Nanobody designs against a DJ-1/PfpI domain-containing protein

The starting design was a 124-residue nanobody (VHH) modelled against a DJ-1/PfpI domain-containing protein from Endogonaceae, whose sequence here may cover only one domain.

Target: MSQKRALVLITDGADEIQVTVTANVLRRANINVVVAGVALKNPAYAECSRGVKIIPDISFEHKTPDWDQVGSQ

Starting design: QVQLQESGGGLVQAGGSLRLSCAASGRTDDILYMGWFRQAPGKEREFVAAISIILGTTYDADSVKGRFAISRDNAKNTVYLQMNSLKPEDTAVYYCAAKVLLFERRGHSIKTYWGQGTQVTVSS

Predicted structure:
């Protein structure tokens, strides 16, 4: 596959307009965009600067990722 | 597809050190995490250490904290497990693993890839 890819990072306190517009513009340009939360207080969502909550596609957390299921092979 | 190759295992005396390497090849640009697991005979595979490739954050199991350290070399798509103060109970097959982001047309998935394992034996 040769489609261009992008990882867009979001933190608590991010500007929701900037993040949303960035993802929108890139996707309209046929770029495969994944929005990733970084060190979110609640890993389920980024609480942006004006209070909008954005659910990221993936999250980087402070704790180890969920590998536990892998150990039960 | 991502392929993982472990190396650096072997026989070492208690109190000694070993450095394991895991080289990733294939579509490595989208690796999110790399890590190490181990499996002793008759036991379940257990988590040892991991590193976020994007953030550099490291994670260690309590049983190895202070003794093992994971690190990476971005230029070679390689992670290392430095194992110090080895004990006979560290004897196991050590497996490298990678969590990889798979981009899809309108979404994504995350897949875990495993290496073949390398034997570490710690004699008393």
């Amino acid at each position: 596959m040769s489609q261009k890819r992008a990882l867009v990072l979001i933190t608590d306190g991010a500007d929701e307009i900037q993040v949303t517009v960035t993802a929108n513009v890139l996707r309209r340009a046929n770029i495969n965009v994944v929005v990733a939360g970084v060190a979110l207080k609640n890993p389920a969502y980024a609480e942006c600067s004006r209070g909008v909550k954005i659910i990221p596609d993936i999250s980087f957390e402070h704790k180890t990722p969920d590998w536990d299921q892998v150990g039960s092979q | 597809q991502v392929q993982l190759q472990e190396s650096g295992g072997g026989l070492v005396q208690a109190g000694g050190s070993l450095r394991l390497s895991c080289a990733a090849s294939g579509r490595t640009d989208d690796i999110l995490y790399m890590g190490w697991f181990r499996q002793a005979p008759g036991k379940e595979r257990e988590f040892v250490a991991a590193i976020s490739i994007i953030l550099g954050t490291t994670y260690d199991a309590d049983s190895v904290k202070g003794r093992f350290a994971i690190s990476r070399d971005n230029a070679k798509n390689t992670v290392y497990l430095q194992m110090n103060s080895l004990k006979p109970e560290d004897t196991a097959v050590y497996y490298c693993a990678a969590k990889v982001l798979l981009f899809e047309r309108r979404g994504h998935s995350i897949k875990t890839y495993w290496g073949q394992g390398t034997q570490v034996t710690v004699s008393s």

Numbering is sequential along each chain and follows no antibody scheme. The nanobody's CDR3 lay across the target's strands, with F103 against target R5, A6, N32 and V34. Binder L32, Y33, I54 and L55 gathered around target F60, and binder F37, A97, K99 and T112 around target W67. Binder D29 and D30 formed salt bridges with target R5.

All structures and effects were determined by computation, not by experiment. Each design added binder mutations to the best design so far, called the reference, and was compared with it.

Design 1. Once R27V and F103N were made, the predicted interaction with the target was undermined. The model could not place this binder with confidence. Binder R27 had made no steady contact, whereas F103 had covered target R5, A6, N32 and V34. A small polar amide would probably replace that ring poorly, although neither mutation was tested alone.

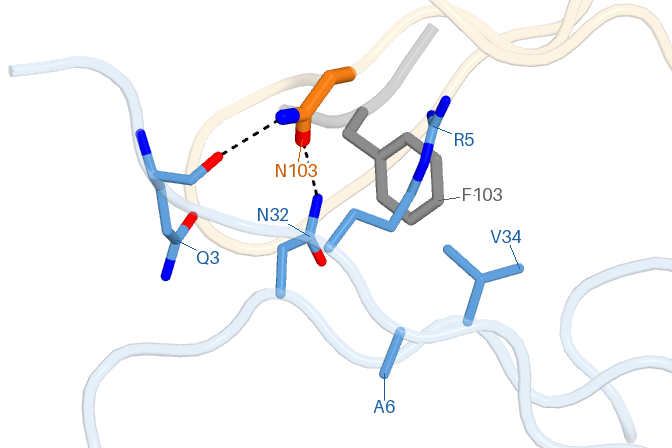
F103N beside target R5, A6, N32 and V34, with the old side chain in gray, the new one in orange and target residues in blue. These views use one predicted model apiece and draw its polar contacts as dashes; a bond that most other predictions lack is treated as absent in the text.

Design 2. The effect of D29P and A97G on predicted binding was about neutral, and the reference stayed. Binder P29 gave up the salt bridge to target R5, suggesting that it was dispensable. G97 only grazed target W67, but binder W114 now packed against that ring, perhaps making up for the lost methyl group.

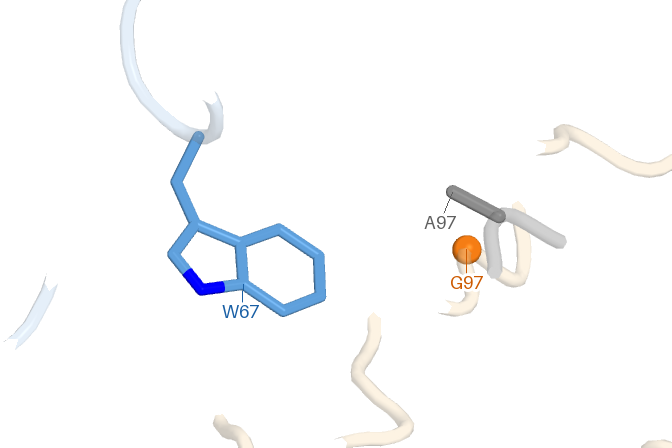
A97G beside target W67.

Design 3. D29N, A97S and E104N yielded a binder predicted to be roughly equivalent to the reference, and were not kept. Losing binder D29's salt bridge was again tolerated. S97 packed against target W67 and hydrogen-bonded to it, while N104 retained the backbone hydrogen bond to target N32. Binder Y59 and W114 gained contact with target H62 and W67, respectively, to no net benefit.

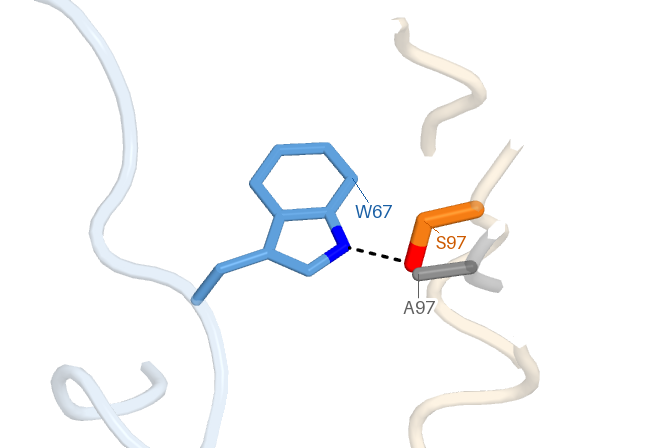
A97S beside target W67.

Design 4. With K99L, F103Y and R105P, predicted binding was stronger than the reference's. Binder L99 lay against target P65 and W67 as the lysine had, but without bringing a charge to those nonpolar rings. Y103 kept the phenylalanine's contacts, and P105, which may have stiffened CDR3, only brushed target N32. Binder T112 gained a hydrogen bond to the backbone of target W67, and binder Y59 reached target H62. The credit could not be divided, and all three mutations entered the reference.

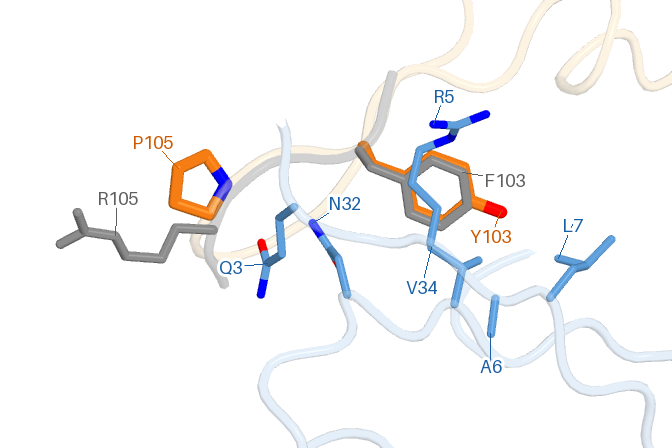
F103Y and R105P near target Q3, R5, A6, N32 and V34.

Design 5. L55G with E104D was predicted to be highly unfavorable for binding. No reliable complex emerged. Glycine removed the CDR2 side chain that had covered target V38 and F60, a plausible cost on a hydrophobic patch. Aspartate kept the charge at binder position 104, whose hydrogen bond to target N32 had involved backbone.

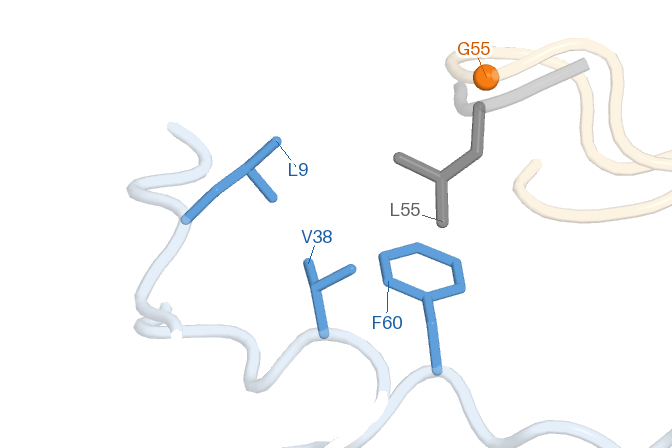
L55G near target L9, V38 and F60, with the variant laid onto the earlier design's pose.

Design 6. Once G35A, S52G, L101I and Y103Q were made, the modelled interaction was severely undermined. The binder's placement became uncertain. Binder G35 and S52 had been marginal to the interface, but L101 and Y103 had both rested on target V34. Changing the shape of one and making the other a flexible amide may have spoiled that fit.

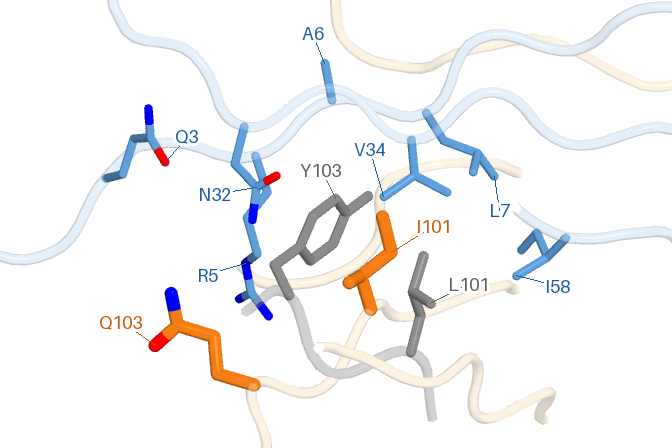
Y103Q and L101I near target R5, A6, N32, V34 and I58.

Design 7. The effect of A50I and T112S on computed binding was strongly detrimental, leaving no dependable pose. Binder A50 had sat against target W67, where a branched isoleucine may not have had room. Serine could in principle have kept binder T112's hydrogen bond to the backbone of target W67, so crowding seemed the likelier explanation.

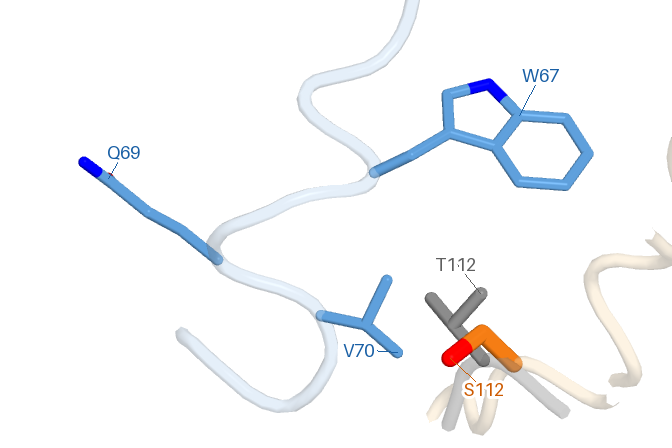
T112S near target W67, Q69 and V70.

Design 8. G35M and E104S yielded a looser predicted binder. Where binder G35 had hardly touched target W67, methionine packed against it and target V70, but the pose shifted. Binder F37 moved from target W67 to V70 and G71, binder F47 moved from target T64 to W67, and binder I54 left target L7. S104 lost the backbone hydrogen bond to target N32. The added bulk seemed to displace existing packing.

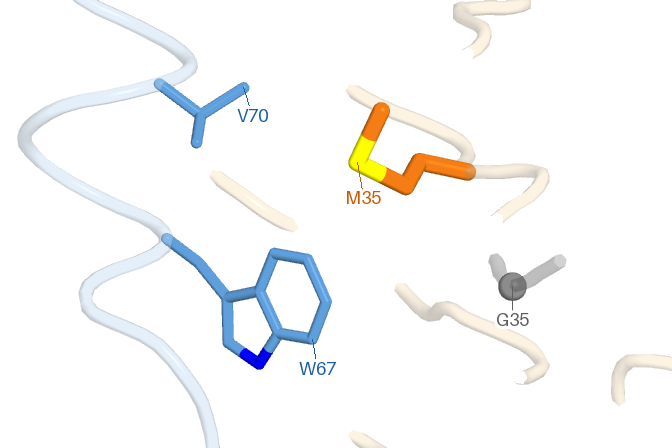
G35M beside target W67 and V70.

Design 9. With G35N and L99I, predicted binding was weaker than the reference's. Binder N35 still only grazed target W67, and I99 kept that ring but traded target P65 for V70. Binder F37 reached target V70 and G71, and binder F47 again moved from target T64 to W67. Binder A97's packing and T112's hydrogen bond at target W67 were lost. Either mutation could have unsettled the fit around this tryptophan.

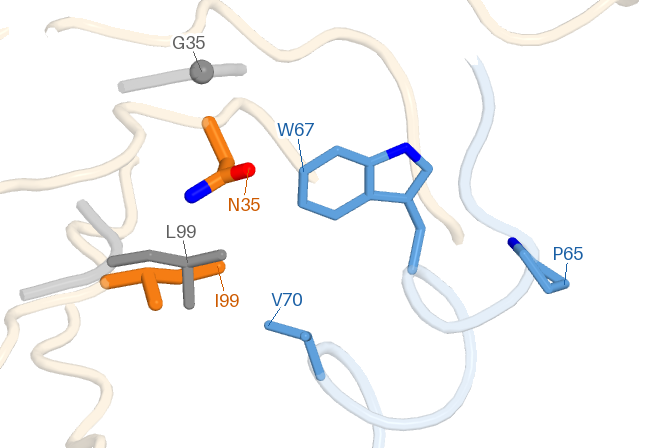
L99I and G35N near target P65, W67 and V70.

Design 10. L55M with Y103D was predicted to be very unfavorable for binding. The model found no convincing arrangement. Methionine kept binder position 55 hydrophobic for target V38 and F60, making aspartate the more drastic change. Although target R5 offered a positive charge nearby, a short carboxylate would be a poor cover for target A6 and V34.

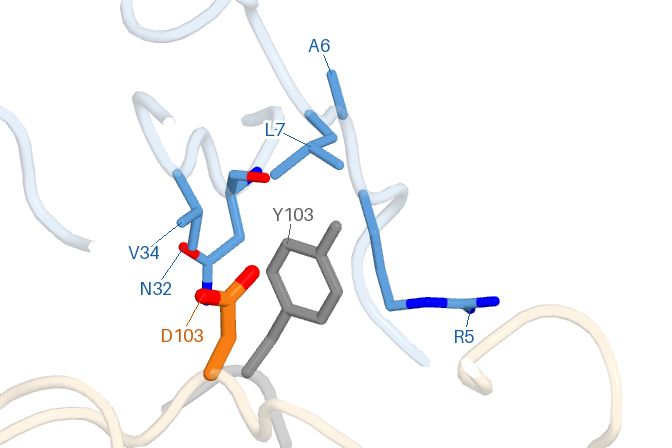
Y103D near target R5, A6, N32 and V34, with the variant laid onto the earlier design's pose.

Design 11. Once S52N and T112K were made, the predicted interaction was greatly strengthened. Binder N52, like the serine, only skimmed target F60. K112 kept the hydrogen bond to the backbone of target W67, added one to that of V70, packed against target V70 and S72, and paired backbone to backbone with target G71 and Q73. Lysine's length and terminal amine plausibly suited this loop's carbonyls, though the mutation was not isolated. Binder L99 and I110 also reached target V70, while binder E104 lost its bond to target N32. Both mutations were carried forward.

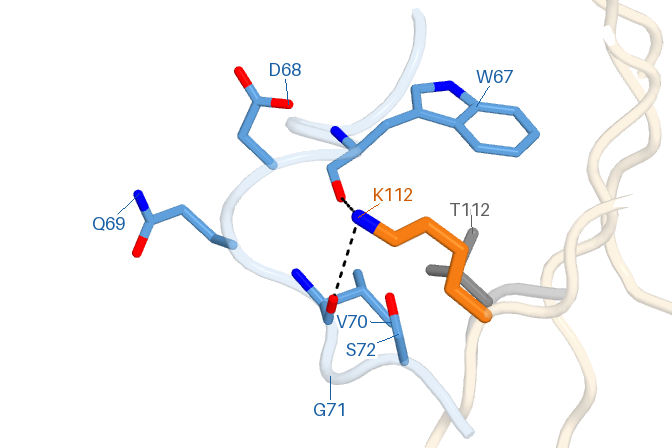
T112K beside target W67, V70, G71 and S72.

Design 12. The effect of L99K, Y103F, K111Y and K112T on predicted binding was severely detrimental, with no trustworthy pose. Three of these restored starting residues, returning a charge beside target P65 and W67 and removing the lysine that had engaged the target's terminal loop. The starting design had docked with all three, so tyrosine at binder position 111, previously on the fringe of that loop, may have contributed.

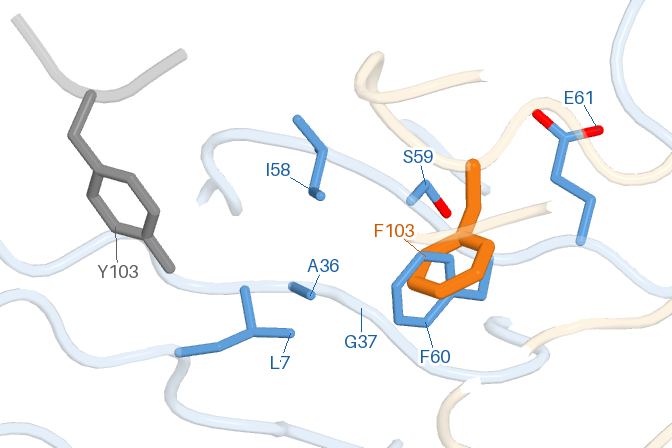
Y103F with target L7, I58, F60 and their neighbors, the variant laid onto the earlier design's pose.

Design 13. D30R, G35R, L101F and I110T yielded a far looser predicted binder that could not be placed reliably. Binder R30 would have turned a salt bridge with target R5 into repulsion, and R35 put a large charged group beside target W67. F101 added bulk at target V34, while T110 offered target V70 less hydrophobic surface. Any of these could have been responsible.

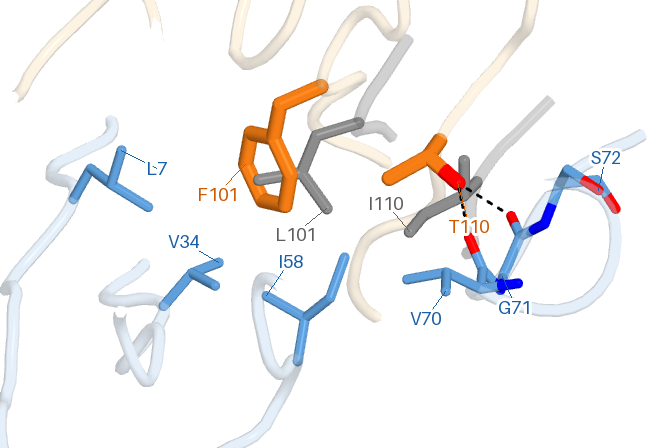
I110T and L101F near target V34, I58 and V70.

Design 14. With Y33R, A98Y, Y103W and E104I, predicted binding was much weaker than the reference's. Binder R33 kept target F60 and W67 and bonded to the backbone of target E61, but lost P65. W103 lost target A6, and Y98, like the alanine, hardly met target W67. Binder I104 and G107 gained backbone hydrogen bonds to target N32, and binder I54 and I110 reached target L9 and I58, respectively. Packing was lost from binder D30, L55 and L99 to target R5, F60 and P65, respectively. The new contacts apparently did not compensate.

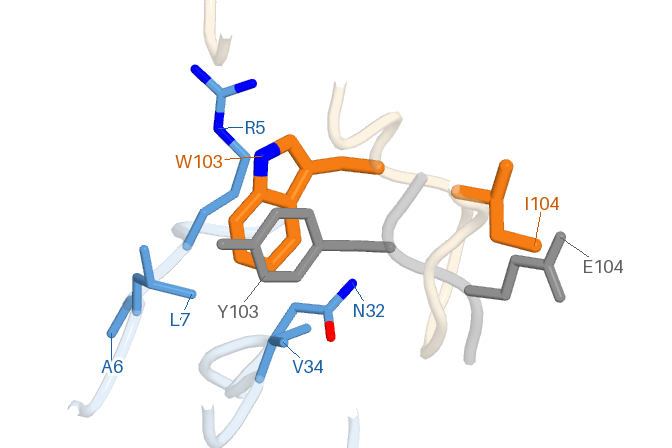
Y103W and E104I near target R5, A6, N32 and V34.

Design 15. D30S, Y33F and A50I together were predicted to be highly unfavorable for binding. No credible pose remained. Binder S30 removed the charge facing target R5, and F33 dropped the hydroxyl from the ring that had lain against target F60, P65 and W67. A50I had also been in design 7, which supported, without proving, the idea of crowding at target W67.

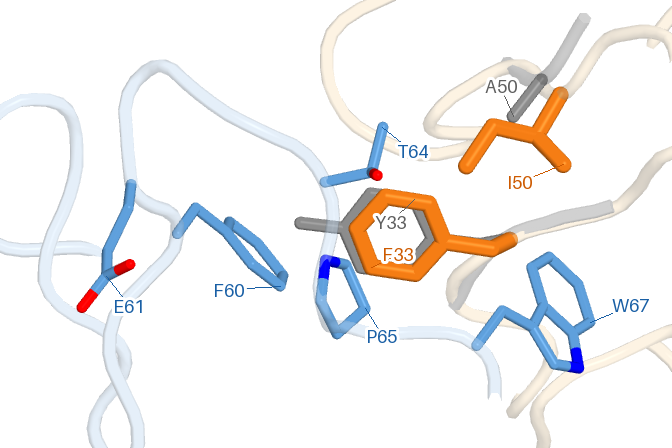
Y33F and A50I near target F60, P65 and W67.

Design 16. Once M34V, I53M, T58I and K111V were made, the predicted interaction was strengthened, and all four joined the reference. Binder V111 packed against target Q73, which the lysine had only brushed, so a compact side chain may have suited the loop better. Binder position 34 remained marginal to target W67, and binder positions 53 and 58 made no steady contact before or after. The contacts did not explain any part these three played.

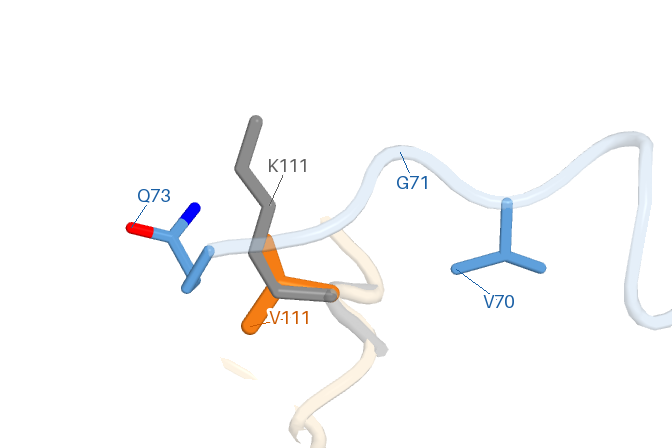
K111V near target V70, G71 and Q73.

Design 17. The effect of L32F and Y103I on predicted binding was detrimental. Binder F32 packed against target F60 as the leucine had. I103 kept target R5, N32 and V34 but exchanged A6 for V33. Binder L101 slid from target V34 to I58, and binder D30 stopped packing against target R5. Binder Y59 reached target H62 and binder R27 no longer sat close to the like charge of target R5, but neither sufficed. Isoleucine may have covered the strands less well than a flat ring.

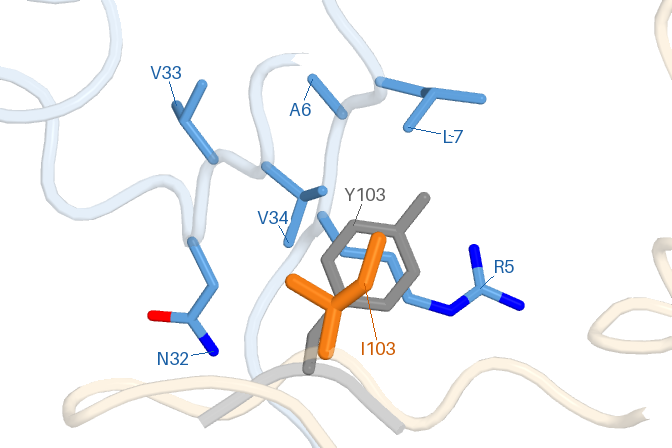
Y103I near target R5, A6, N32, V33 and V34.

Design 18. L101A, Y103K and K112V yielded a much looser predicted binder, with no well-defined pose. A101 shortened the binder side chain on target V34, and K103 brought a positive charge toward target R5. V112 could not supply side-chain hydrogen bonds to the backbone of target W67 and V70. Two separate parts of the interface were probably weakened at once.

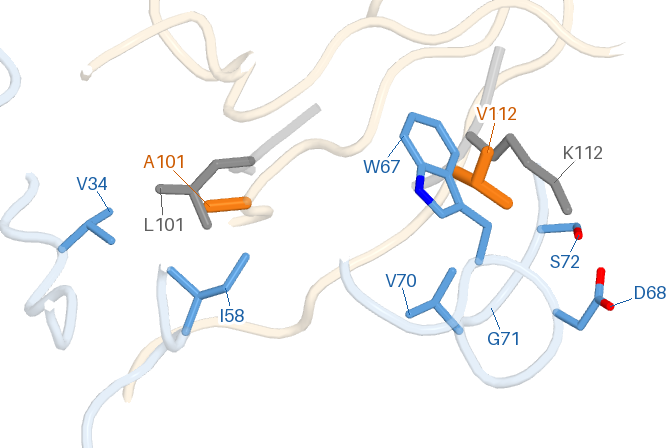
K112V and L101A near target V34, I58, W67 and V70.

Design 16 was the best overall, with a confidently modelled interface and far better predicted binding than the start. It carried M34V, S52N, I53M, T58I, K99L, F103Y, R105P, K111V and T112K.

Final design: QVQLQESGGGLVQAGGSLRLSCAASGRTDDILYVGWFRQAPGKEREFVAAINMILGTIYDADSVKGRFAISRDNAKNTVYLQMNSLKPEDTAVYYCAALVLLYEPRGHSIVKYWGQGTQVTVSS

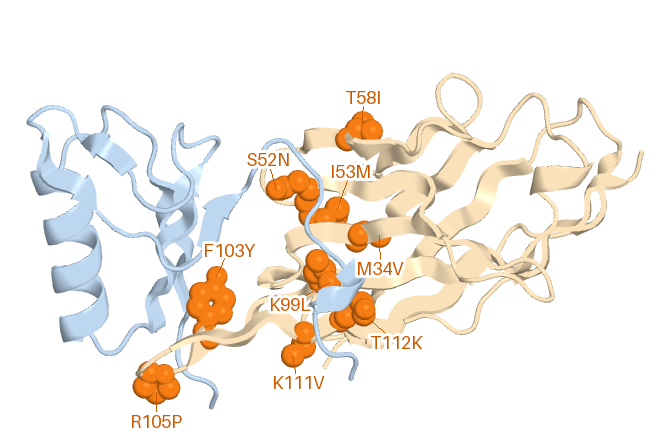
The whole final complex, with the target in pale blue, the binder in pale orange and side chains that differ from the start as orange spheres.

Because mutations always came in groups, the preferences at single positions were inferences. On the target's strands, the predictions favored tyrosine at binder position 103, over target R5, A6, N32 and V34, with binder L101 and H108 also on V34. Every design with N, Q, D or K at 103 lost its pose, and those with W or I docked but fared worse. Target F60 was best served by keeping binder L32, Y33, I54 and L55. Binder D30 kept its salt bridge to target R5 in every improved design, whereas D29's was expendable.

Around target W67, the predictions favored leucine at binder position 99, small residues at 97, and leaving binder G35 and A50 alone, since every design that enlarged either fared worse. Along target V70 to Q73, they favored lysine at binder position 112 for backbone hydrogen bonds, with valine at 111, although this chain end might behave differently in a longer protein. The changes they argued against were added bulk beside target W67, positive charges facing target R5, and loss of hydrophobic cover over target V34 and F60.